Engineer: The target is Type IV pilus assembly PilZ, from Methylococcales: MNNIEEKRNAMRMNVRCEIYCKLLGTEELHKALCITLSGSGISFISEQAFEIDTVVEVSILSETVSTPIARFLIIIARCHAIENGNFDIGARIQLPDQTD

The starting design is a 93-residue minibinder: NIELWMPVPGKPGERKVYRLDELTEKEIKELARAMKFVADGLIKDPKVPEVLKKELREGVKAAEELEKYGAKMSKRERRDLIIMIFVLILKAI

The predicted pose of the binder on its target:
């Protein structure tokens, strides 16, 4: 009965939360809207384009304080212009136990 | 290099950062208990929709599995489980 791993793989859920993106090695934060999040990937809508294979730091911040509630690195995998002038961006989360 | 900030149960306003690639066995159990604490609070919150509470109850079960068996899991399995629980919490806050 109950297969936690199977449920985990099926949990690609629509999150719709605000995130902050920063190119690694820079100081500028860019606000974006996270659409999906899983243990290995993220998709989001941004007013900024990002080049494929760029490493970006993502932060999710608490509502009232400057400390994040999550922070991780992503690698841009796709970037498409959409009709309202924004960009639909997909990325993989950089996982420390992967060696390609 | 995935970092999560979680409240410390019993210490209002206090938070602890967990680096998922560097968890000790003690930290795995602490994180699991903290995630369960947060999910339990959201299940009781009348502003949280019932469909999300159903998902949060699955998150509580996953946190209990993490506490009991997390140290025996591979780093990848443990990370995936932790992120799944975190996403269920994130959807509800």
């Amino acid at each position: 009965m109950n297969n936690i791993e199977e449920k985990r793989n099926a949990m690609r859920m629509n999150v719709r939360c605000e995130i902050y993106c920063k190119l690694l090695g820079t100081e500028e934060l860019h606000k974006a809207l996270c659409i999906t999040l899983s243990g290995s990937g993220i998709s989001f809508i941004s007013e900024q384009a990002f080049e494929i294979d760029t490493v970006v730091e993502v932060s999710i911040l608490s509502e009232t304080v400057s400390t994040p509630i999550a922070r991780f690195l992503i690698i841009i995998a796709r970037c498409h212009a959409i009709e309202n002038g924004n960009f639909d961006i997909g990325a993989r989360i950089q996982l420390p136990d992967q060696t390609d | 290099n995935i970092e999560l900030w979680m409240p410390v149960p019993g210490k209002p306003g206090e938070r602890k950062v967990y680096r998922l690639d560097e968890l000790t066995e003690k930290e795995i159990k602490e994180l699991a208990r903290a995630m369960k604490f947060v999910a339990d609070g959201l299940i009781k919150d009348p502003k949280v929709p019932e469909v999300l509470k159903k998902e949060l109850r699955e998150g509580v079960k996953a946190a209990e599995e993490l506490e009991k068996y997390g140290a025996k899991m591979s780093k990848r399995e443990r990370r995936d489980l932790i992120i799944m629980i975190f996403v269920l919490i994130l959807k509800a806050i």

How does it sit?

Analyst: All structures and binding outcomes here come from a model, not from measurement. The binder's first strand pairs with the target's strand at Ile69 and Arg71. Its third helix lies across target Met11, Val15, Leu37, Gly39 and Ile60.

Engineer: What happens with p.Glu77Asn and p.Arg79Asn in that helix?

Analyst: A predicted loss. Binder Arg79 packs against target Leu95 and forms a salt bridge with Asp97, and the shorter, neutral Asn does neither. Position 77 has no steady contact either way, so losing Arg79 is the likelier cause.

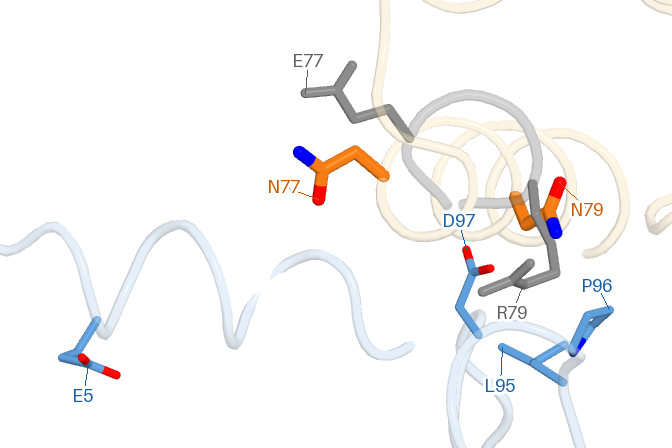
Changes p.Arg79Asn and p.Glu77Asn near target Glu5, Leu95 and Asp97, with old side chains gray, new ones orange and target residues blue. In every panel, a dashed line is a polar contact in that particular model; the description keeps to bonds found in a majority of the models.

Engineer: Back on the starting design, what about p.Lys75Glu with p.Phe86Asn?

Analyst: Computed binding goes down sharply, and the binder has no reliable placement. Its Phe86 rests on target Ile69 and Ala70, while Lys75 only grazes Asp97. A small polar Asn probably suits that greasy patch poorly, though the charge reversal may contribute.

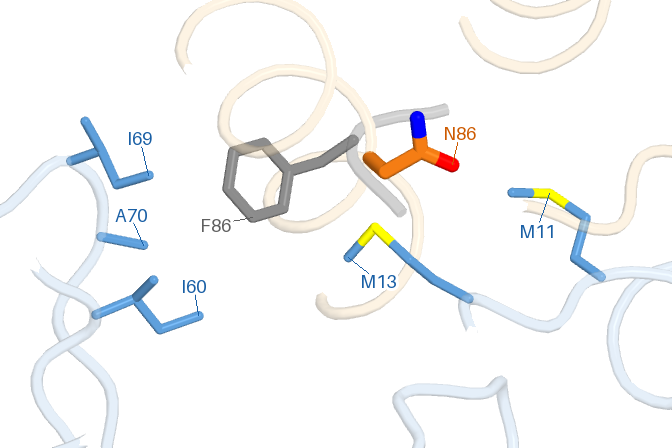
Change p.Phe86Asn beside target Ile60, Ile69 and Ala70.

Engineer: And p.Leu4Lys, p.Glu55Gln and p.Arg76Ile?

Analyst: A large predicted loss, again without a trustworthy pose. Binder Leu4 lies against target Ala70, whereas the other two hardly reach the target. Putting a charge beside the paired strands is a plausible cause.

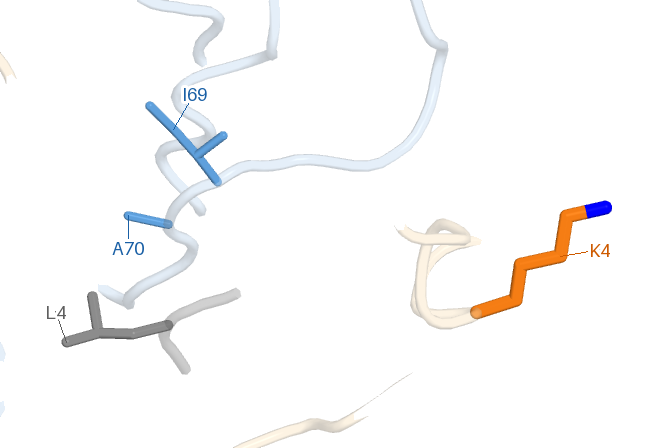
Change p.Leu4Lys, laid onto the earlier pose, beside target Ile69 and Ala70.

Engineer: What does p.Leu81Asp do alone?

Analyst: It is predicted to be harmless, with no gain either. Binder Leu81 brushes target Arg8, and Asp forms a salt bridge with it. Water may compete for that pair, leaving little net benefit. The change is not kept.

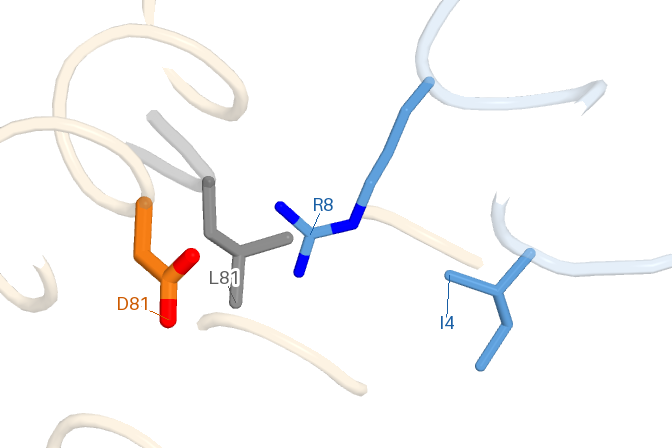
Change p.Leu81Asp near target Ile4 and Arg8.

Engineer: How about p.Trp5Phe, p.Gly41Glu and p.Ile93Gln?

Analyst: Computed binding stays about level, so the starting design remains. Binder Phe5 gives up Trp's contact with target Ala70 but still touches Pro68, Ile69 and Arg71, and keeps the backbone hydrogen bond to Ile69. The smaller ring seems sufficient. The other two positions make little or no contact.

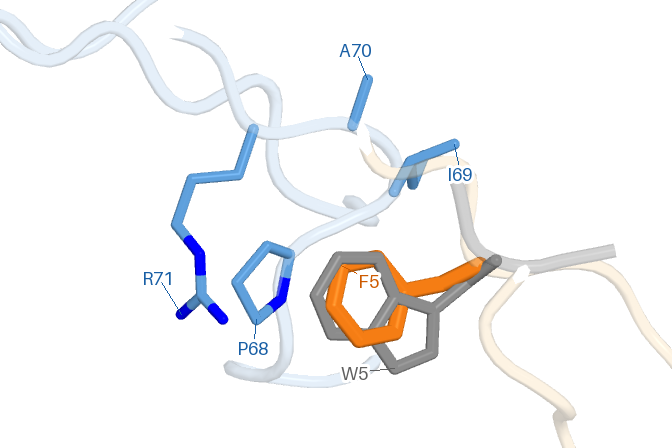
Change p.Trp5Phe against target Pro68, Ile69, Ala70 and Arg71.

Engineer: What about p.Leu31Ala, in the first helix?

Analyst: It is predicted to be harmful. Neither side chain steadily touches the target. Elsewhere, binder Met84 leaves target Met11 and binder Val87 meets Met13. The smaller Ala may loosen the binder's own packing.

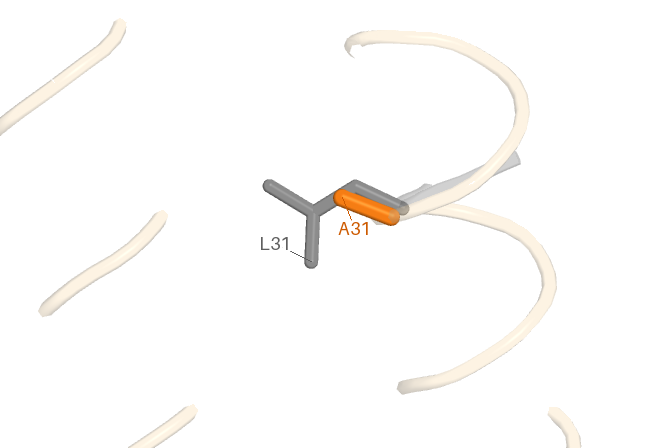
Change p.Leu31Ala, with no target residue close enough to draw.

Engineer: And the loop changes p.Ile2Ser and p.Asp21Thr?

Analyst: Computed binding falls steeply, and no pose is convincing. Binder Ile2 sits on target Phe72 and Ile93, and binder Asp21 on Pro96. Ser offers little to cover hydrophobic residues, but losing Asp21 could matter too.

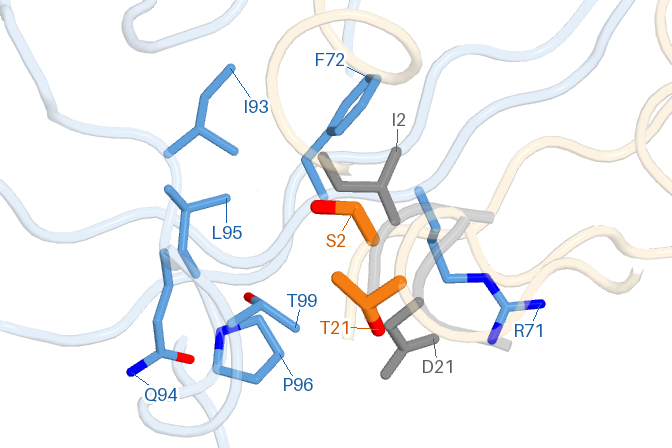
Changes p.Ile2Ser and p.Asp21Thr near target Phe72, Ile93 and Pro96.

Engineer: What comes of p.Lys26Asp with p.Ile93Gln?

Analyst: A predicted gain, making this the best design so far. Binder position 26 has no steady contact, and position 93 loses a faint touch on target Ile69, so neither directly explains it. Elsewhere, binder Arg79 gains a hydrogen bond to target Gly39's backbone, and third-helix contacts rearrange around target Met11 and Met13.

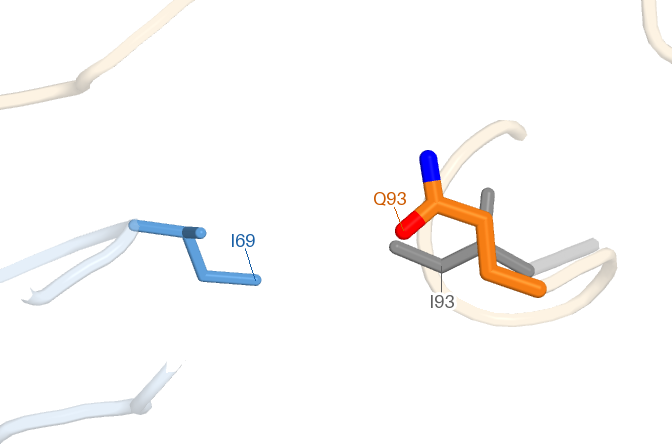
Change p.Ile93Gln near target Ile69.

Engineer: On that design, what does p.Ile2Phe do?

Analyst: Computed binding goes up, and the change is carried forward. Binder Phe2 keeps target Phe72 and Ile93 and also reaches Ala70. The broader ring probably covers this hydrophobic patch better, even though binder Leu4 leaves Ala70 and Arg79 loses its new hydrogen bond.

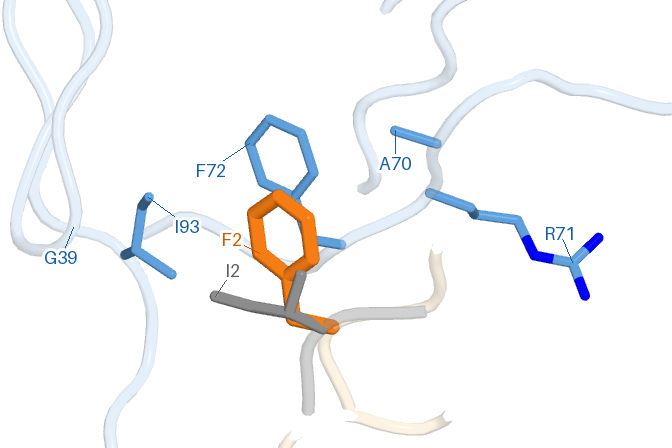
Change p.Ile2Phe beside target Ala70, Phe72 and Ile93.

Engineer: What about p.Phe2Tyr with p.Asp21Val?

Analyst: The pair is predicted to be very harmful. Binder Tyr2 trades target Ala70 for Leu95, Val21 still touches target Pro96, and binder Phe86 loses target Ile60. The hydroxyl may fit badly, or the loop may need Asp; this design cannot separate the two.

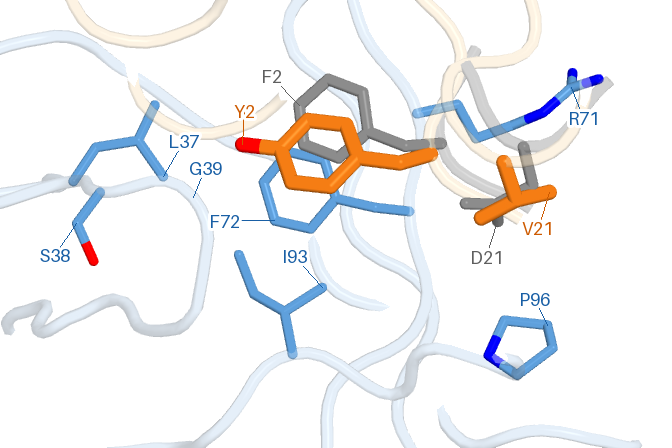
Changes p.Phe2Tyr and p.Asp21Val near target Phe72, Ile93 and Pro96.

Engineer: And p.Glu77Gln, p.Ile83Arg and p.Leu88Tyr?

Analyst: A large predicted loss, despite new contacts. Binder Gln77 replaces a like-charge approach to target Glu5 with a hydrogen bond, and Tyr88 reaches target Met13. Binder Arg83 bonds to target Gly39's backbone but loses Ile's packing on Ser38. A long, charged side chain may fit poorly there.

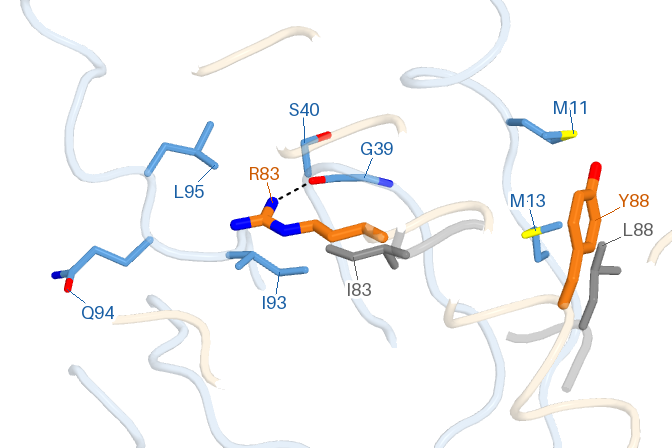
Changes p.Ile83Arg and p.Leu88Tyr near target Met13, Gly39 and Ser40.

Engineer: How do p.Glu65Met and p.Asp80Leu fare?

Analyst: Computed binding drops a long way, and the pose shifts. Binder position 65 loses its light touch on target Arg8, and position 80 moves from target Gly39 and Ser40 toward Ser62. Binder Phe2, Ile83 and Leu90 each lose a contact. The two acids may help orient the binder.

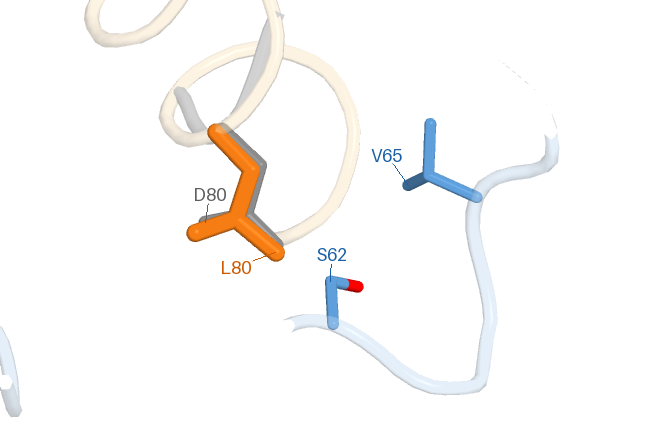
Change p.Asp80Leu near target Ser62 and Val65, with the old binder laid onto the new pose.

Engineer: What about p.Glu3Gln, p.Trp5Phe and p.Ala39Leu?

Analyst: Together they are predicted to be helpful, giving the best design so far. Binder Gln3 loses the salt bridge and packing with target Arg71, and Phe5 now packs only against Ile69, yet both backbone hydrogen bonds survive. Binder Pro7 gains target Thr67, while Leu39 has no steady contact. The contacts don't reveal which change helps.

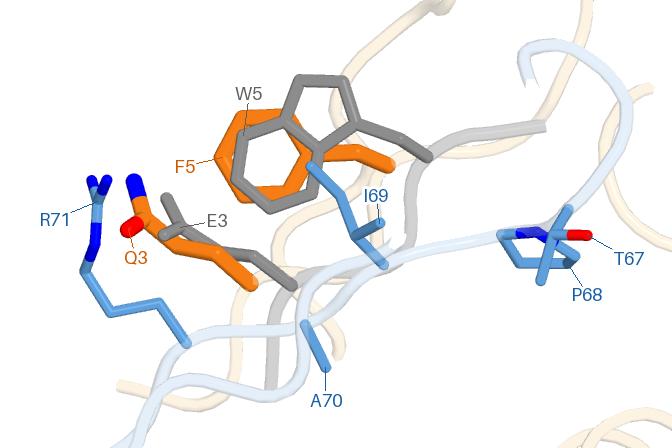
Changes p.Trp5Phe and p.Glu3Gln along target Thr67 to Arg71.

Engineer: From there, what if p.Phe2Ile and p.Gln3Glu restore the original residues?

Analyst: That brings a predicted loss. Binder Glu3 regains its salt bridge with target Arg71, but Ile2 no longer reaches Ala70. This fits the earlier advantage of Phe, which the salt bridge apparently cannot replace.

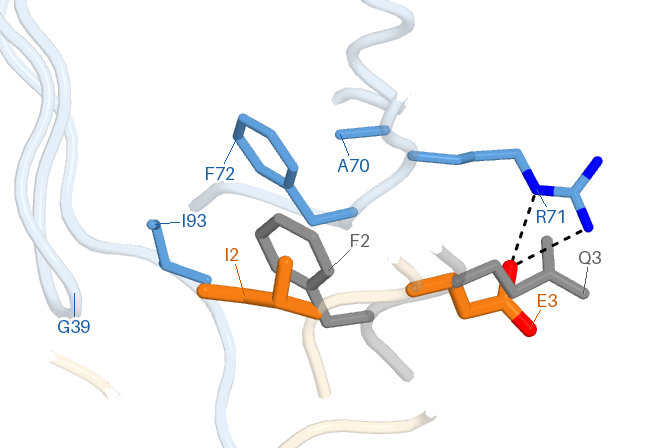
Changes p.Phe2Ile and p.Gln3Glu beside target Ala70, Arg71 and Phe72.

Engineer: What does p.Ile83Leu do?

Analyst: Computed binding goes down heavily. Binder Ile83 covers target Leu37, Ser38 and Gly39, while Leu touches only Gly39. The two are equally large and similarly greasy, so shape probably matters: Ile branches nearer the backbone. Arg also lost Ser38 here.

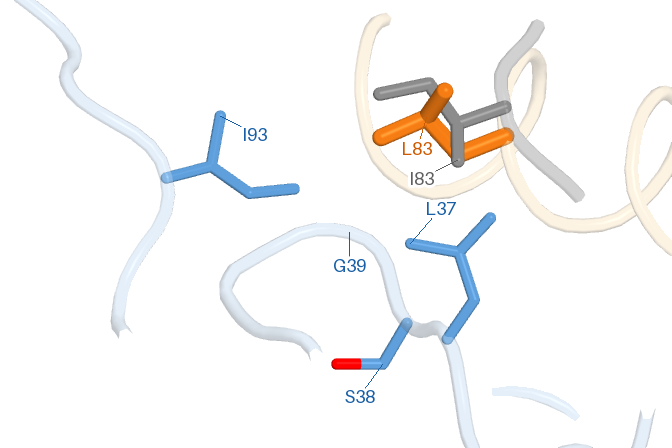
Change p.Ile83Leu against target Leu37, Ser38 and Gly39.

Engineer: And p.Phe2Ile, p.Leu39Met and p.Arg76Glu?

Analyst: A large predicted loss. Binder Ile2 again misses target Ala70, Met39 has no steady contact, and Glu76 merely skims target Gln98. Binder Gln93 also loses a hydrogen bond and packing with target Thr67. Removing the ring probably contributes, but may not explain the whole drop.

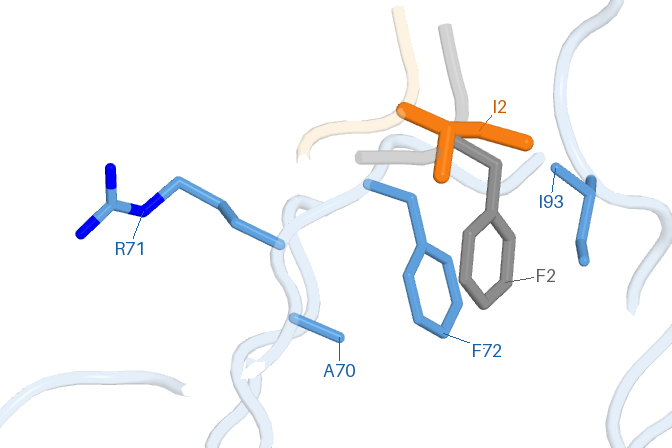
Change p.Phe2Ile beside target Ala70, Phe72 and Ile93.

Engineer: Which design is best overall?

Analyst: The one carrying p.Ile2Phe, p.Glu3Gln, p.Trp5Phe, p.Lys26Asp, p.Ala39Leu and p.Ile93Gln. It has a large predicted gain over the start and a confidently modelled interface: NFQLFMPVPGKPGERKVYRLDELTEDEIKELARAMKFVLDGLIKDPKVPEVLKKELREGVKAAEELEKYGAKMSKRERRDLIIMIFVLILKAQ

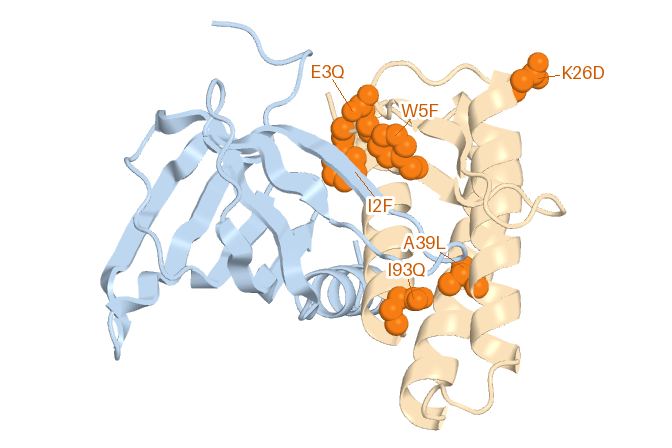
The final complex, with the target pale blue, the binder pale orange and side chains that differ from the start as orange spheres.

Engineer: So what does this target want from a binder?

Analyst: The predictions favor a strand whose positions 3 and 5 bond through the backbone to target Arg71 and Ile69, beside a closely fitted hydrophobic surface. The clearest preferences are binder Phe2, over target Ala70, Phe72 and Ile93, and binder Ile83, over target Leu37 to Gly39. Binder Phe86, Val87 and Leu90 extend that surface across target Val15, Leu37 and Ile60.

Less certainly, since they changed in groups, the predictions favor keeping binder Leu4, Arg79 and the acids at 21, 65 and 80. They disfavor polar replacements at 2, 4 and 86, a different shape at 83, and shrinking Leu31 to Ala. An added salt bridge or hydrogen bond does not by itself bring a predicted gain.